# Side-chain substitutions in a minibinder against a bacterial toxin

The surface that the binder covers on this bacterial toxin is mostly helical, bordered by short stretches of loop and strand. It mixes hydrophobic side chains with glutamates, serines and exposed backbone. The binder, an 80-residue miniprotein, meets it with two helices and an N-terminal loop.

Target sequence: MKSKIIYRFDPEKNTLLINKRGISFEEIISILEATGPIDVISHPNIKKYPKQEMYVIEIDSYIYLVPFVREKNSIFLKTVFPSRKATKKYLSEVIKYV

Starting binder: MSSRRLSPRRIRRWLAYREVKRAAAREFRRLWPGLRREFAARARALGLSEEEVAAEGLILFQALFFPYLAEVWKAYEARQ

Here is the predicted structure of the unmutated complex.
């Protein structure tokens, strides 16, 4: 039996994201569990965040990056931010089908 | 950036999720006004300001809709 990935997050950060961007970690988790991320990439600032990875996900025709850290039995989602560069890179492939 | 590319199968699945989510949101929003009204009445009775009621309502929407969407998606997948 395969174990399911457990996602965790800070509820106060979630409240801030909902108020600031209209995006919740609940929505991000629904995407990760349903389709998986489009990609997993290293944080571009490897000197400040040398082992941090980010999920690449799409919400409403825009790409968001979701920094996370792996815990013992779970993945901790740190934040969510939009990326114009990643939107140009990743949605060019998807736009062909819309 | 990563060299991983979306396969046509993954793109189709991702597009299906978008369509399922859109339809689920449309249906959930028929129920949501009644739920929001009941929540707001209780929140005001507890002394929350209108700004706080609105903010807590957004949080409640996220907490109710996405579990609903997960069930809708599971049913969609079972049919594929």
């Amino acid at each position: 039996m395969k174990s399911k990935i457990i996602y965790r997050f800070d509820p106060e950060k979630n409240t801030l994201l909902i108020n600031k961007r209209g995006i919740s970690f609940e929505e991000i988790i629904s995407i990760l569990e349903a389709t998986g991320p489009i990609d997993v990439i290293s944080h571009p600032n490897i000197k400040k965040y040398p082992k941090q990875e980010m999920y690449v996900i799409e919400i409403d025709s825009y790409i968001y990056l979701v920094p996370f850290v792996r815990e013992k039995n779970s993945i901790f989602l740190k934040t969510v931010f939009p990326s114009r560069k990643a939107t140009k890179k990743y949605l060019s492939e998807v736009i062909k089908y819309v | 950036m990563s060299s991983r590319r979306l396969s046509p199968r993954r793109i189709r699945r991702w597009l299906a999720y978008r369509e399922v989510k859109r339809a689920a949101a449309r249906e959930f929003r028929r129920l949501w006004p009644g739920l929001r009204r009941e929540f707001a009445a209780r929140a005001r009775a507890l002394g929350l300001s209108e700004e706080e009621v609105a903010a807590e309502g957004l949080i409640l929407f996220q907490a109710l809709f996405f579990p609903y969407l997960a069930e809708v998606w599971k049913a969609y997948e079972a049919r594929q």

All structures and binding outcomes described here come from computation rather than measurement. Each mutant carries one substitution in the binder and is compared with the running best, initially the starting design. A substitution is carried forward only where stated.

## 1. Arginine 18 to tyrosine

Changing arginine 18 to tyrosine makes predicted affinity fall sharply. On the binder's first helix, Arg18 only grazes the target's Glu58, Ser61 and Val98, yet the mutant cannot be placed reliably. A positive charge near Glu58 may matter more than such light contact suggests, or the rigid ring may fit poorly.

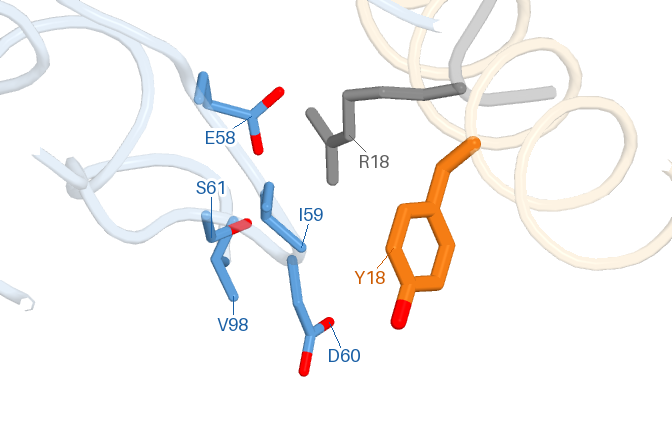
Arginine 18 to tyrosine near the target's Glu58, Ser61 and Val98, with the old side chain in gray, the new in orange and target residues in blue. Each close-up shows one of several predicted models, with close polar atoms joined by dashes; the text follows the consensus of the predictions, so the two can differ.

## 2. Leucine 69 to tyrosine

With leucine 69 changed to tyrosine, the modelled interaction gets much weaker. Both side chains merely brush the target's Ser30 from the second helix, but the binder shifts position. The larger ring may be hard to accommodate, although the contacts do not establish this.

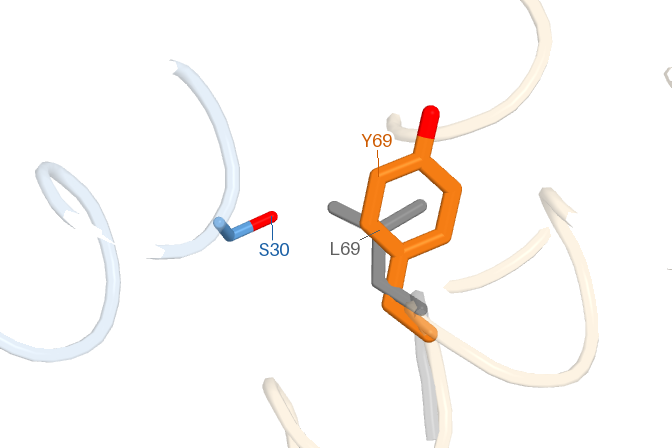
Leucine 69 to tyrosine beside the target's Ser30.

## 3. Isoleucine 59 to phenylalanine

The isoleucine 59 to phenylalanine mutant is predicted to bind more weakly. This second-helix residue trades contact with the target's Thr15 for Ile18. Elsewhere, the binder's Trp14 loses its hydrogen bond to the target's Glu58 and its contact with Leu91, while gaining Thr35 and Ile38. The ring's bulk plausibly disturbs how the binder sits.

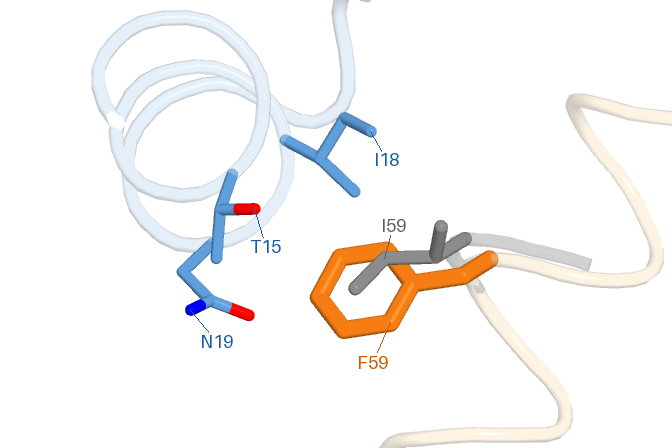
Isoleucine 59 to phenylalanine near the target's Thr15, Ile18 and Asn19.

## 4. Arginine 13 to asparagine

Substituting arginine 13 to asparagine brings a large fall in predicted affinity. Arg13 reaches from the first helix to hydrogen-bond with the backbone of the target's Ala34, whereas the mutant has no dependable binding position. Asparagine can donate hydrogen bonds, but is probably too short to make this one.

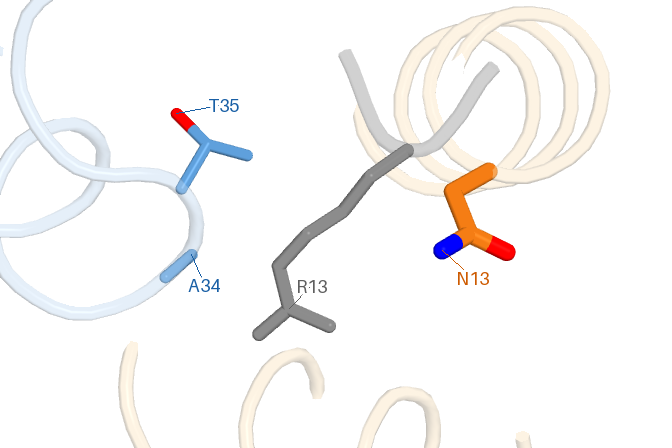
Arginine 13 to asparagine, overlaid on the earlier design's pose, by the target's Ala34 and Thr35.

## 5. Phenylalanine 66 to serine

When phenylalanine 66 changes to serine, the modelled interaction gets far weaker. Phe66, on the second helix, lies against the target's Glu26, Glu27 and Ser30; with serine, the arrangement of the complex becomes uncertain. Even polar residues offer carbon atoms for packing, and serine presumably cannot cover them as a ring does.

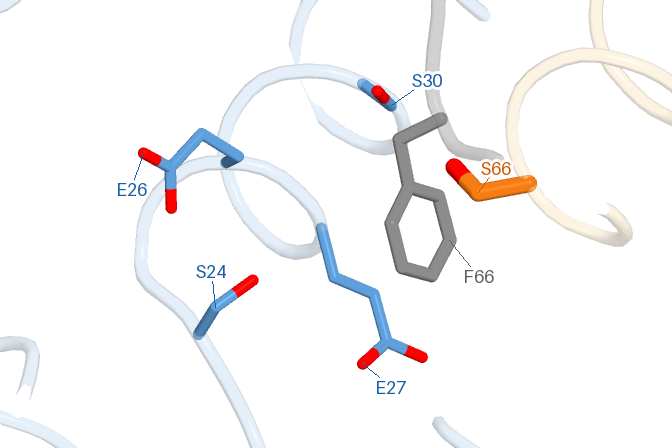
Phenylalanine 66 to serine by the target's Glu26, Glu27 and Ser30.

## 6. Glutamine 62 to glutamate

Glutamine 62 to glutamate leaves predicted affinity about the same. Similar in shape, both side chains rest on the target's Ile18 and Ser24 from the second helix and hydrogen-bond to Ser24. The new negative charge sits near the target's Glu27, but any repulsion appears small or compensated.

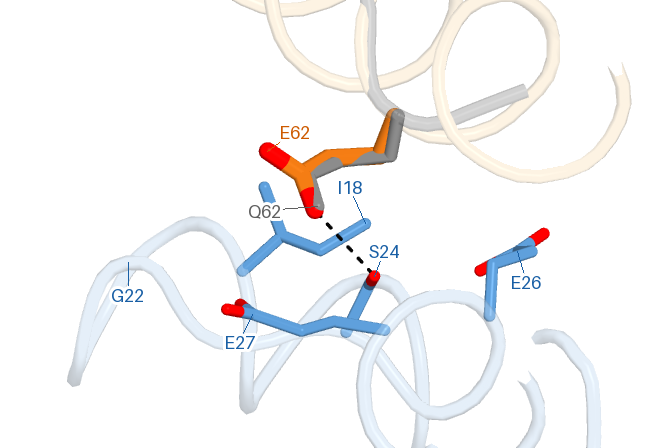
Glutamine 62 to glutamate among the target's Ile18, Ser24 and Glu27.

## 7. Isoleucine 59 to valine

The isoleucine 59 to valine mutant is predicted to bind more tightly, and becomes the running best. Valine keeps contact with the target's Thr15 and adds Ile18, while the binder's Tyr17 gains packing against the target's Ser30. The binder's Trp14 again loses the target's Leu91. Taken with phenylalanine, this suggests that a compact side chain lets the helix settle more closely.

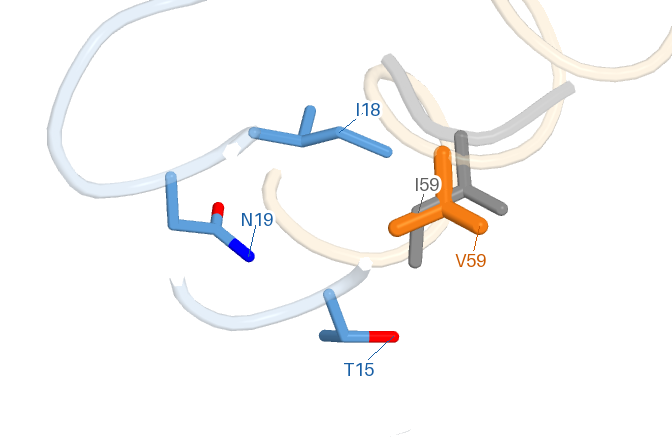
Isoleucine 59 to valine near the target's Thr15, Ile18 and Asn19.

## 8. Alanine 55 to arginine

Predicted affinity holds steady when alanine 55 changes to arginine. Alanine, on the second helix, scarcely reaches the target's Asn19, whereas arginine lies against it. The added contact may be worth no more than the cost of ordering a flexible side chain.

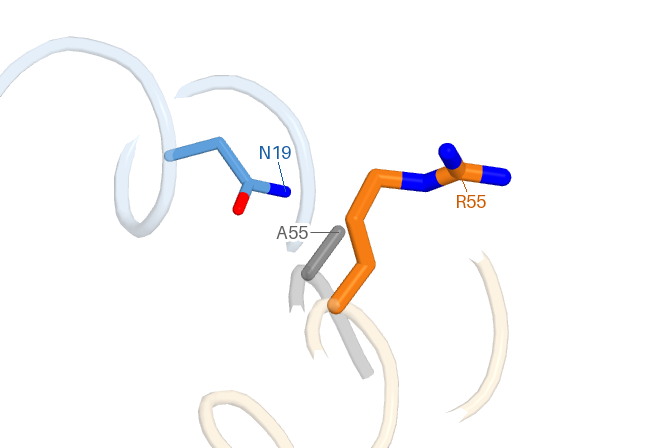
Alanine 55 to arginine beside the target's Asn19.

## 9. Arginine 10 to leucine

Changing arginine 10 to leucine makes the modelled interaction much weaker. Arg10, on the first helix, hydrogen-bonds to the backbone of the target's Pro37, and the mutant finds no convincing placement. Leucine's side chain has no donor for the backbone carbonyl, which is the likely cause.

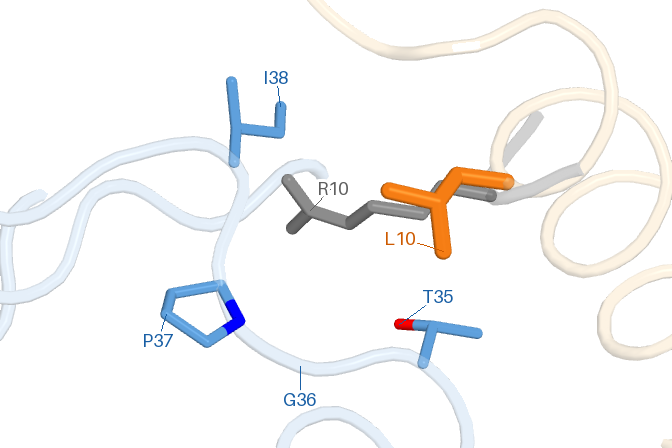
Arginine 10 to leucine, overlaid on the earlier design's pose, near the target's Gly36, Pro37 and Ile38.

## 10. Phenylalanine 66 to alanine

The phenylalanine 66 to alanine mutant is predicted to bind far more weakly. The ring that covers the target's Glu26 and Glu27 is gone, and the complex is poorly defined. Since polar serine and nonpolar alanine fare alike, lost bulk is a likelier cause than polarity.

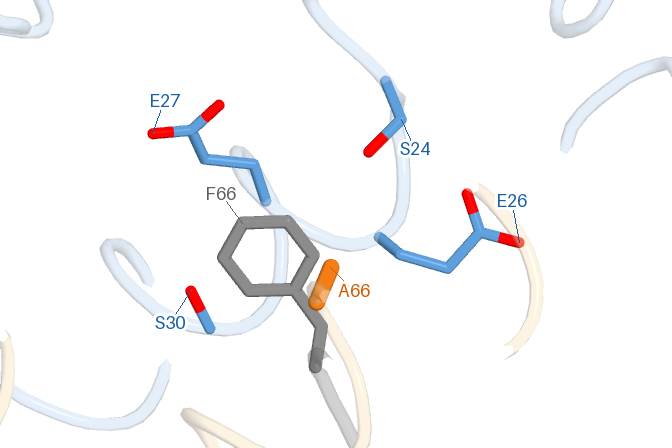
Phenylalanine 66 to alanine, overlaid on the earlier design's pose, by the target's Glu26 and Glu27.

## 11. Arginine 10 to lysine

With arginine 10 changed to lysine, the modelled interaction is essentially unchanged. Lysine preserves the hydrogen bond to the backbone of the target's Pro37. The contrast with leucine implies that a long, positively charged donor matters more than arginine's particular shape.

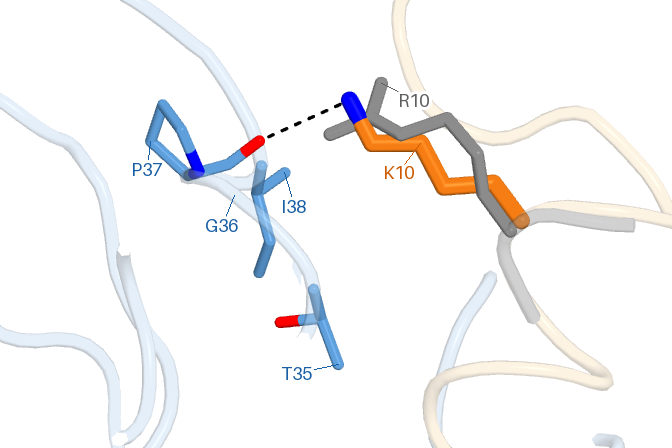
Arginine 10 to lysine near the target's Gly36, Pro37 and Ile38.

## 12. Tyrosine 17 to leucine

Predicted affinity falls steeply for tyrosine 17 to leucine. From the first helix, Tyr17 hydrogen-bonds to the target's Ser30 and nestles against Ser30, Ile31, Ala34 and Thr35. The mutant cannot be positioned with confidence, probably because leucine supplies neither the broad ring nor the hydroxyl.

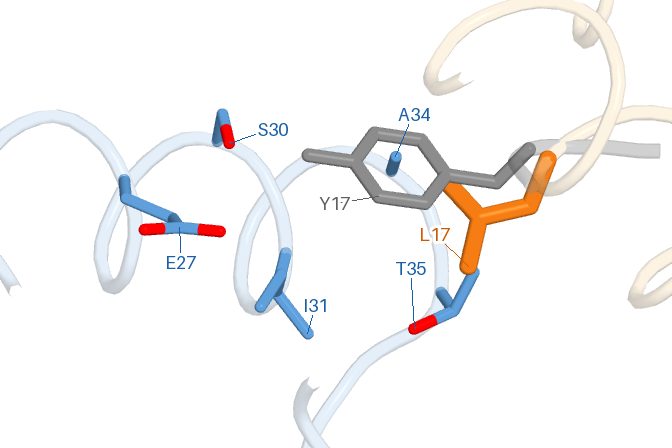
Tyrosine 17 to leucine, overlaid on the earlier design's pose, by the target's Ser30, Ile31, Ala34 and Thr35.

## 13. Tyrosine 17 to histidine

For tyrosine 17 to histidine, the modelled interaction gets far weaker. The binder adopts a different pose, in which His17 makes no lasting contact with the target. Although aromatic and able to hydrogen-bond, histidine is smaller and more polar, and may be unable to span the target's Ser30 to Thr35.

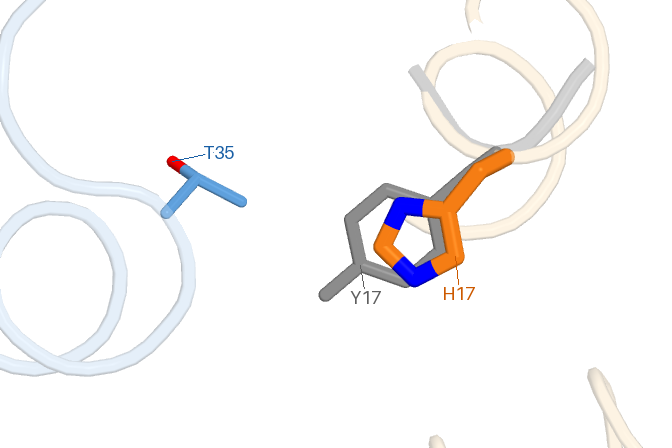
Tyrosine 17 to histidine near the target's Thr35, with the old binder overlaid on the new pose.

## 14. Arginine 5 to alanine

Arginine 5 to alanine makes no appreciable difference to predicted affinity. In the N-terminal loop, Arg5 only skims the target's Glu93, and alanine has no persistent contact. This peripheral pairing of charges seems to contribute little.

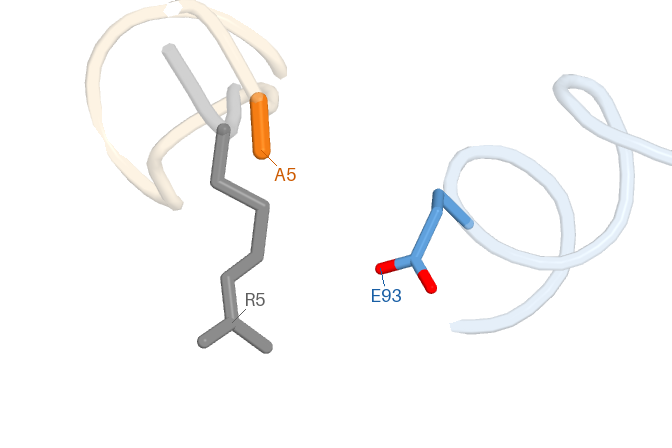
Arginine 5 to alanine near the target's Glu93.

## 15. Alanine 63 to asparagine

When alanine 63 changes to asparagine, predicted affinity falls. Both residues make only marginal contact with the target's Glu26, so the contacts offer no explanation. Asparagine favors helices less than alanine does and might unsettle the binder's second helix.

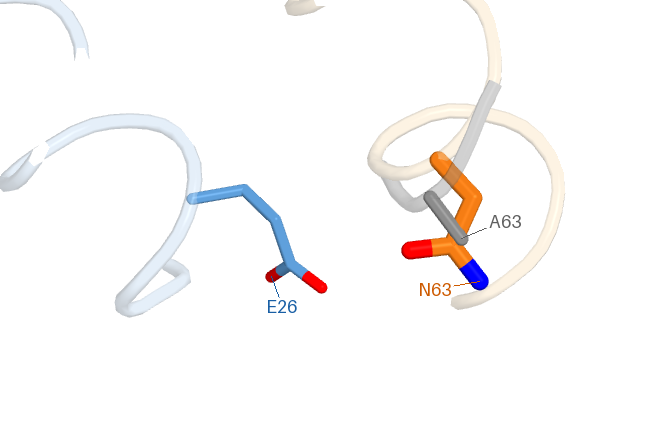
Alanine 63 to asparagine beside the target's Glu26.

## 16. Tyrosine 17 to tryptophan

The tyrosine 17 to tryptophan mutant is predicted to bind more weakly, though by less than the leucine or histidine mutants. The binder shifts, and Trp17 holds none of tyrosine's contacts with the target's Ser30, Ile31, Ala34 and Thr35. A large ring alone seems insufficient; tyrosine's shape and hydroxyl probably both count.

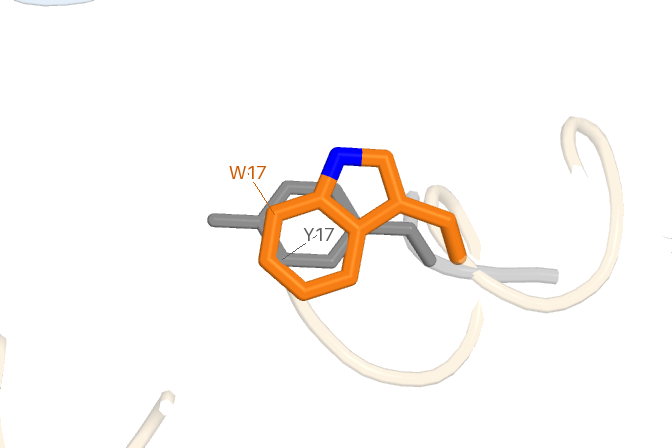
Tyrosine 17 to tryptophan, with the old binder overlaid on the new pose and no target residue close enough to draw.

## 17. Arginine 5 to leucine

Substituting arginine 5 to leucine makes the modelled interaction much weaker. The binder takes another pose, with Leu5 making no consistent target contact. Losing the light touch on the target's Glu93 cannot account for this, since alanine loses it too. Leucine may favor a competing arrangement, but the cause is unclear.

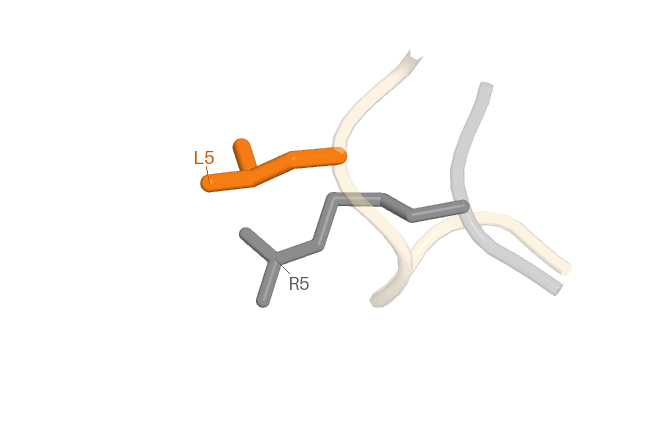
Arginine 5 to leucine, with the old binder overlaid on the new pose and no target residue close enough to draw.

## 18. Tryptophan 14 to methionine

With tryptophan 14 changed to methionine, predicted affinity rises, and this mutant becomes the running best. On the first helix, Met14 keeps contact with the target's Thr35 and Val94 and exchanges Glu58 for Ile38. The binder's Arg18 now forms a salt bridge with that glutamate. Slender, flexible methionine plausibly fits the hydrophobic patch while leaving room for the charges to pair.

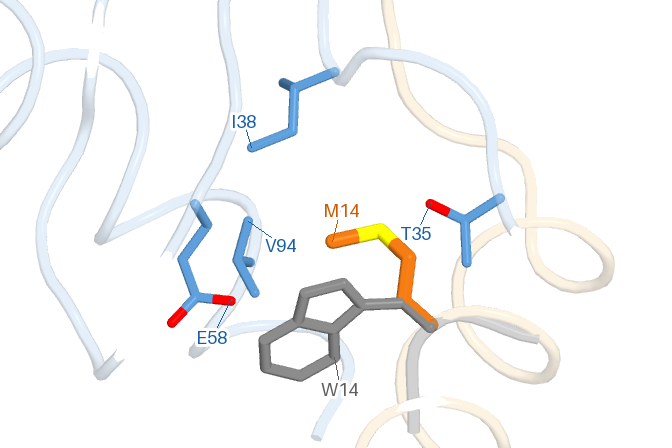
Tryptophan 14 to methionine among the target's Thr35, Ile38, Glu58 and Val94.

## 19. Alanine 55 to arginine

Alanine 55 to arginine, now made alongside Met14, leaves the modelled interaction about as strong as before. Arginine again turns a glancing contact with the target's Asn19 into fuller packing, which apparently adds little.

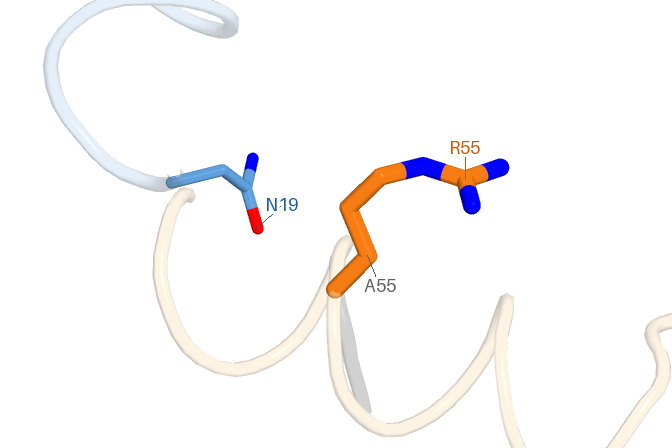
Alanine 55 to arginine next to the target's Asn19.

## What the target wants from a binder

The best design overall combines isoleucine 59 to valine with tryptophan 14 to methionine. Its interface is modelled with confidence, and it is predicted to bind much more tightly than the starting design.

Final binder: MSSRRLSPRRIRRMLAYREVKRAAAREFRRLWPGLRREFAARARALGLSEEEVAAEGLVLFQALFFPYLAEVWKAYEARQ

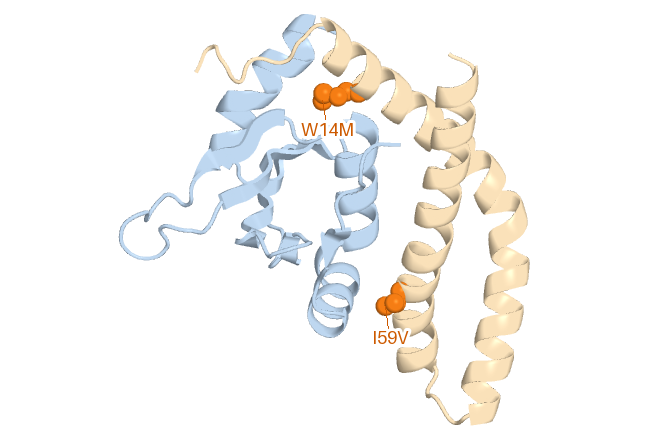
The final complex, with the target in pale blue, the binder in pale orange and side chains that differ from the start as orange spheres.

On the binder's first helix, the predictions favor long, positive donors at positions 10 and 13, facing the target's backbone at Pro37 and Ala34; lysine serves as well as arginine at 10. They favor tyrosine at 17 for the target's Ser30 to Thr35, and flexible, hydrophobic methionine at 14 beside an arginine at 18 that pairs with the target's Glu58.

On the second helix, they favor compact valine at 59 against the target's Thr15 and Ile18, glutamine or glutamate at 62 for its Ser24, and phenylalanine at 66 over its Glu26 and Glu27. The binder's Arg4 and Lys21 also form salt bridges with the target's Asp39 and Glu27, respectively, but neither is tested by substitution.

The predictions argue against shorter side chains at binder positions 10, 13 and 66, and against leucine, histidine or tryptophan at 17. They also disfavor bulky rings at 18, 59 and 69, asparagine at 63 and leucine at 5, so a position that makes little contact with the target is not necessarily free to change.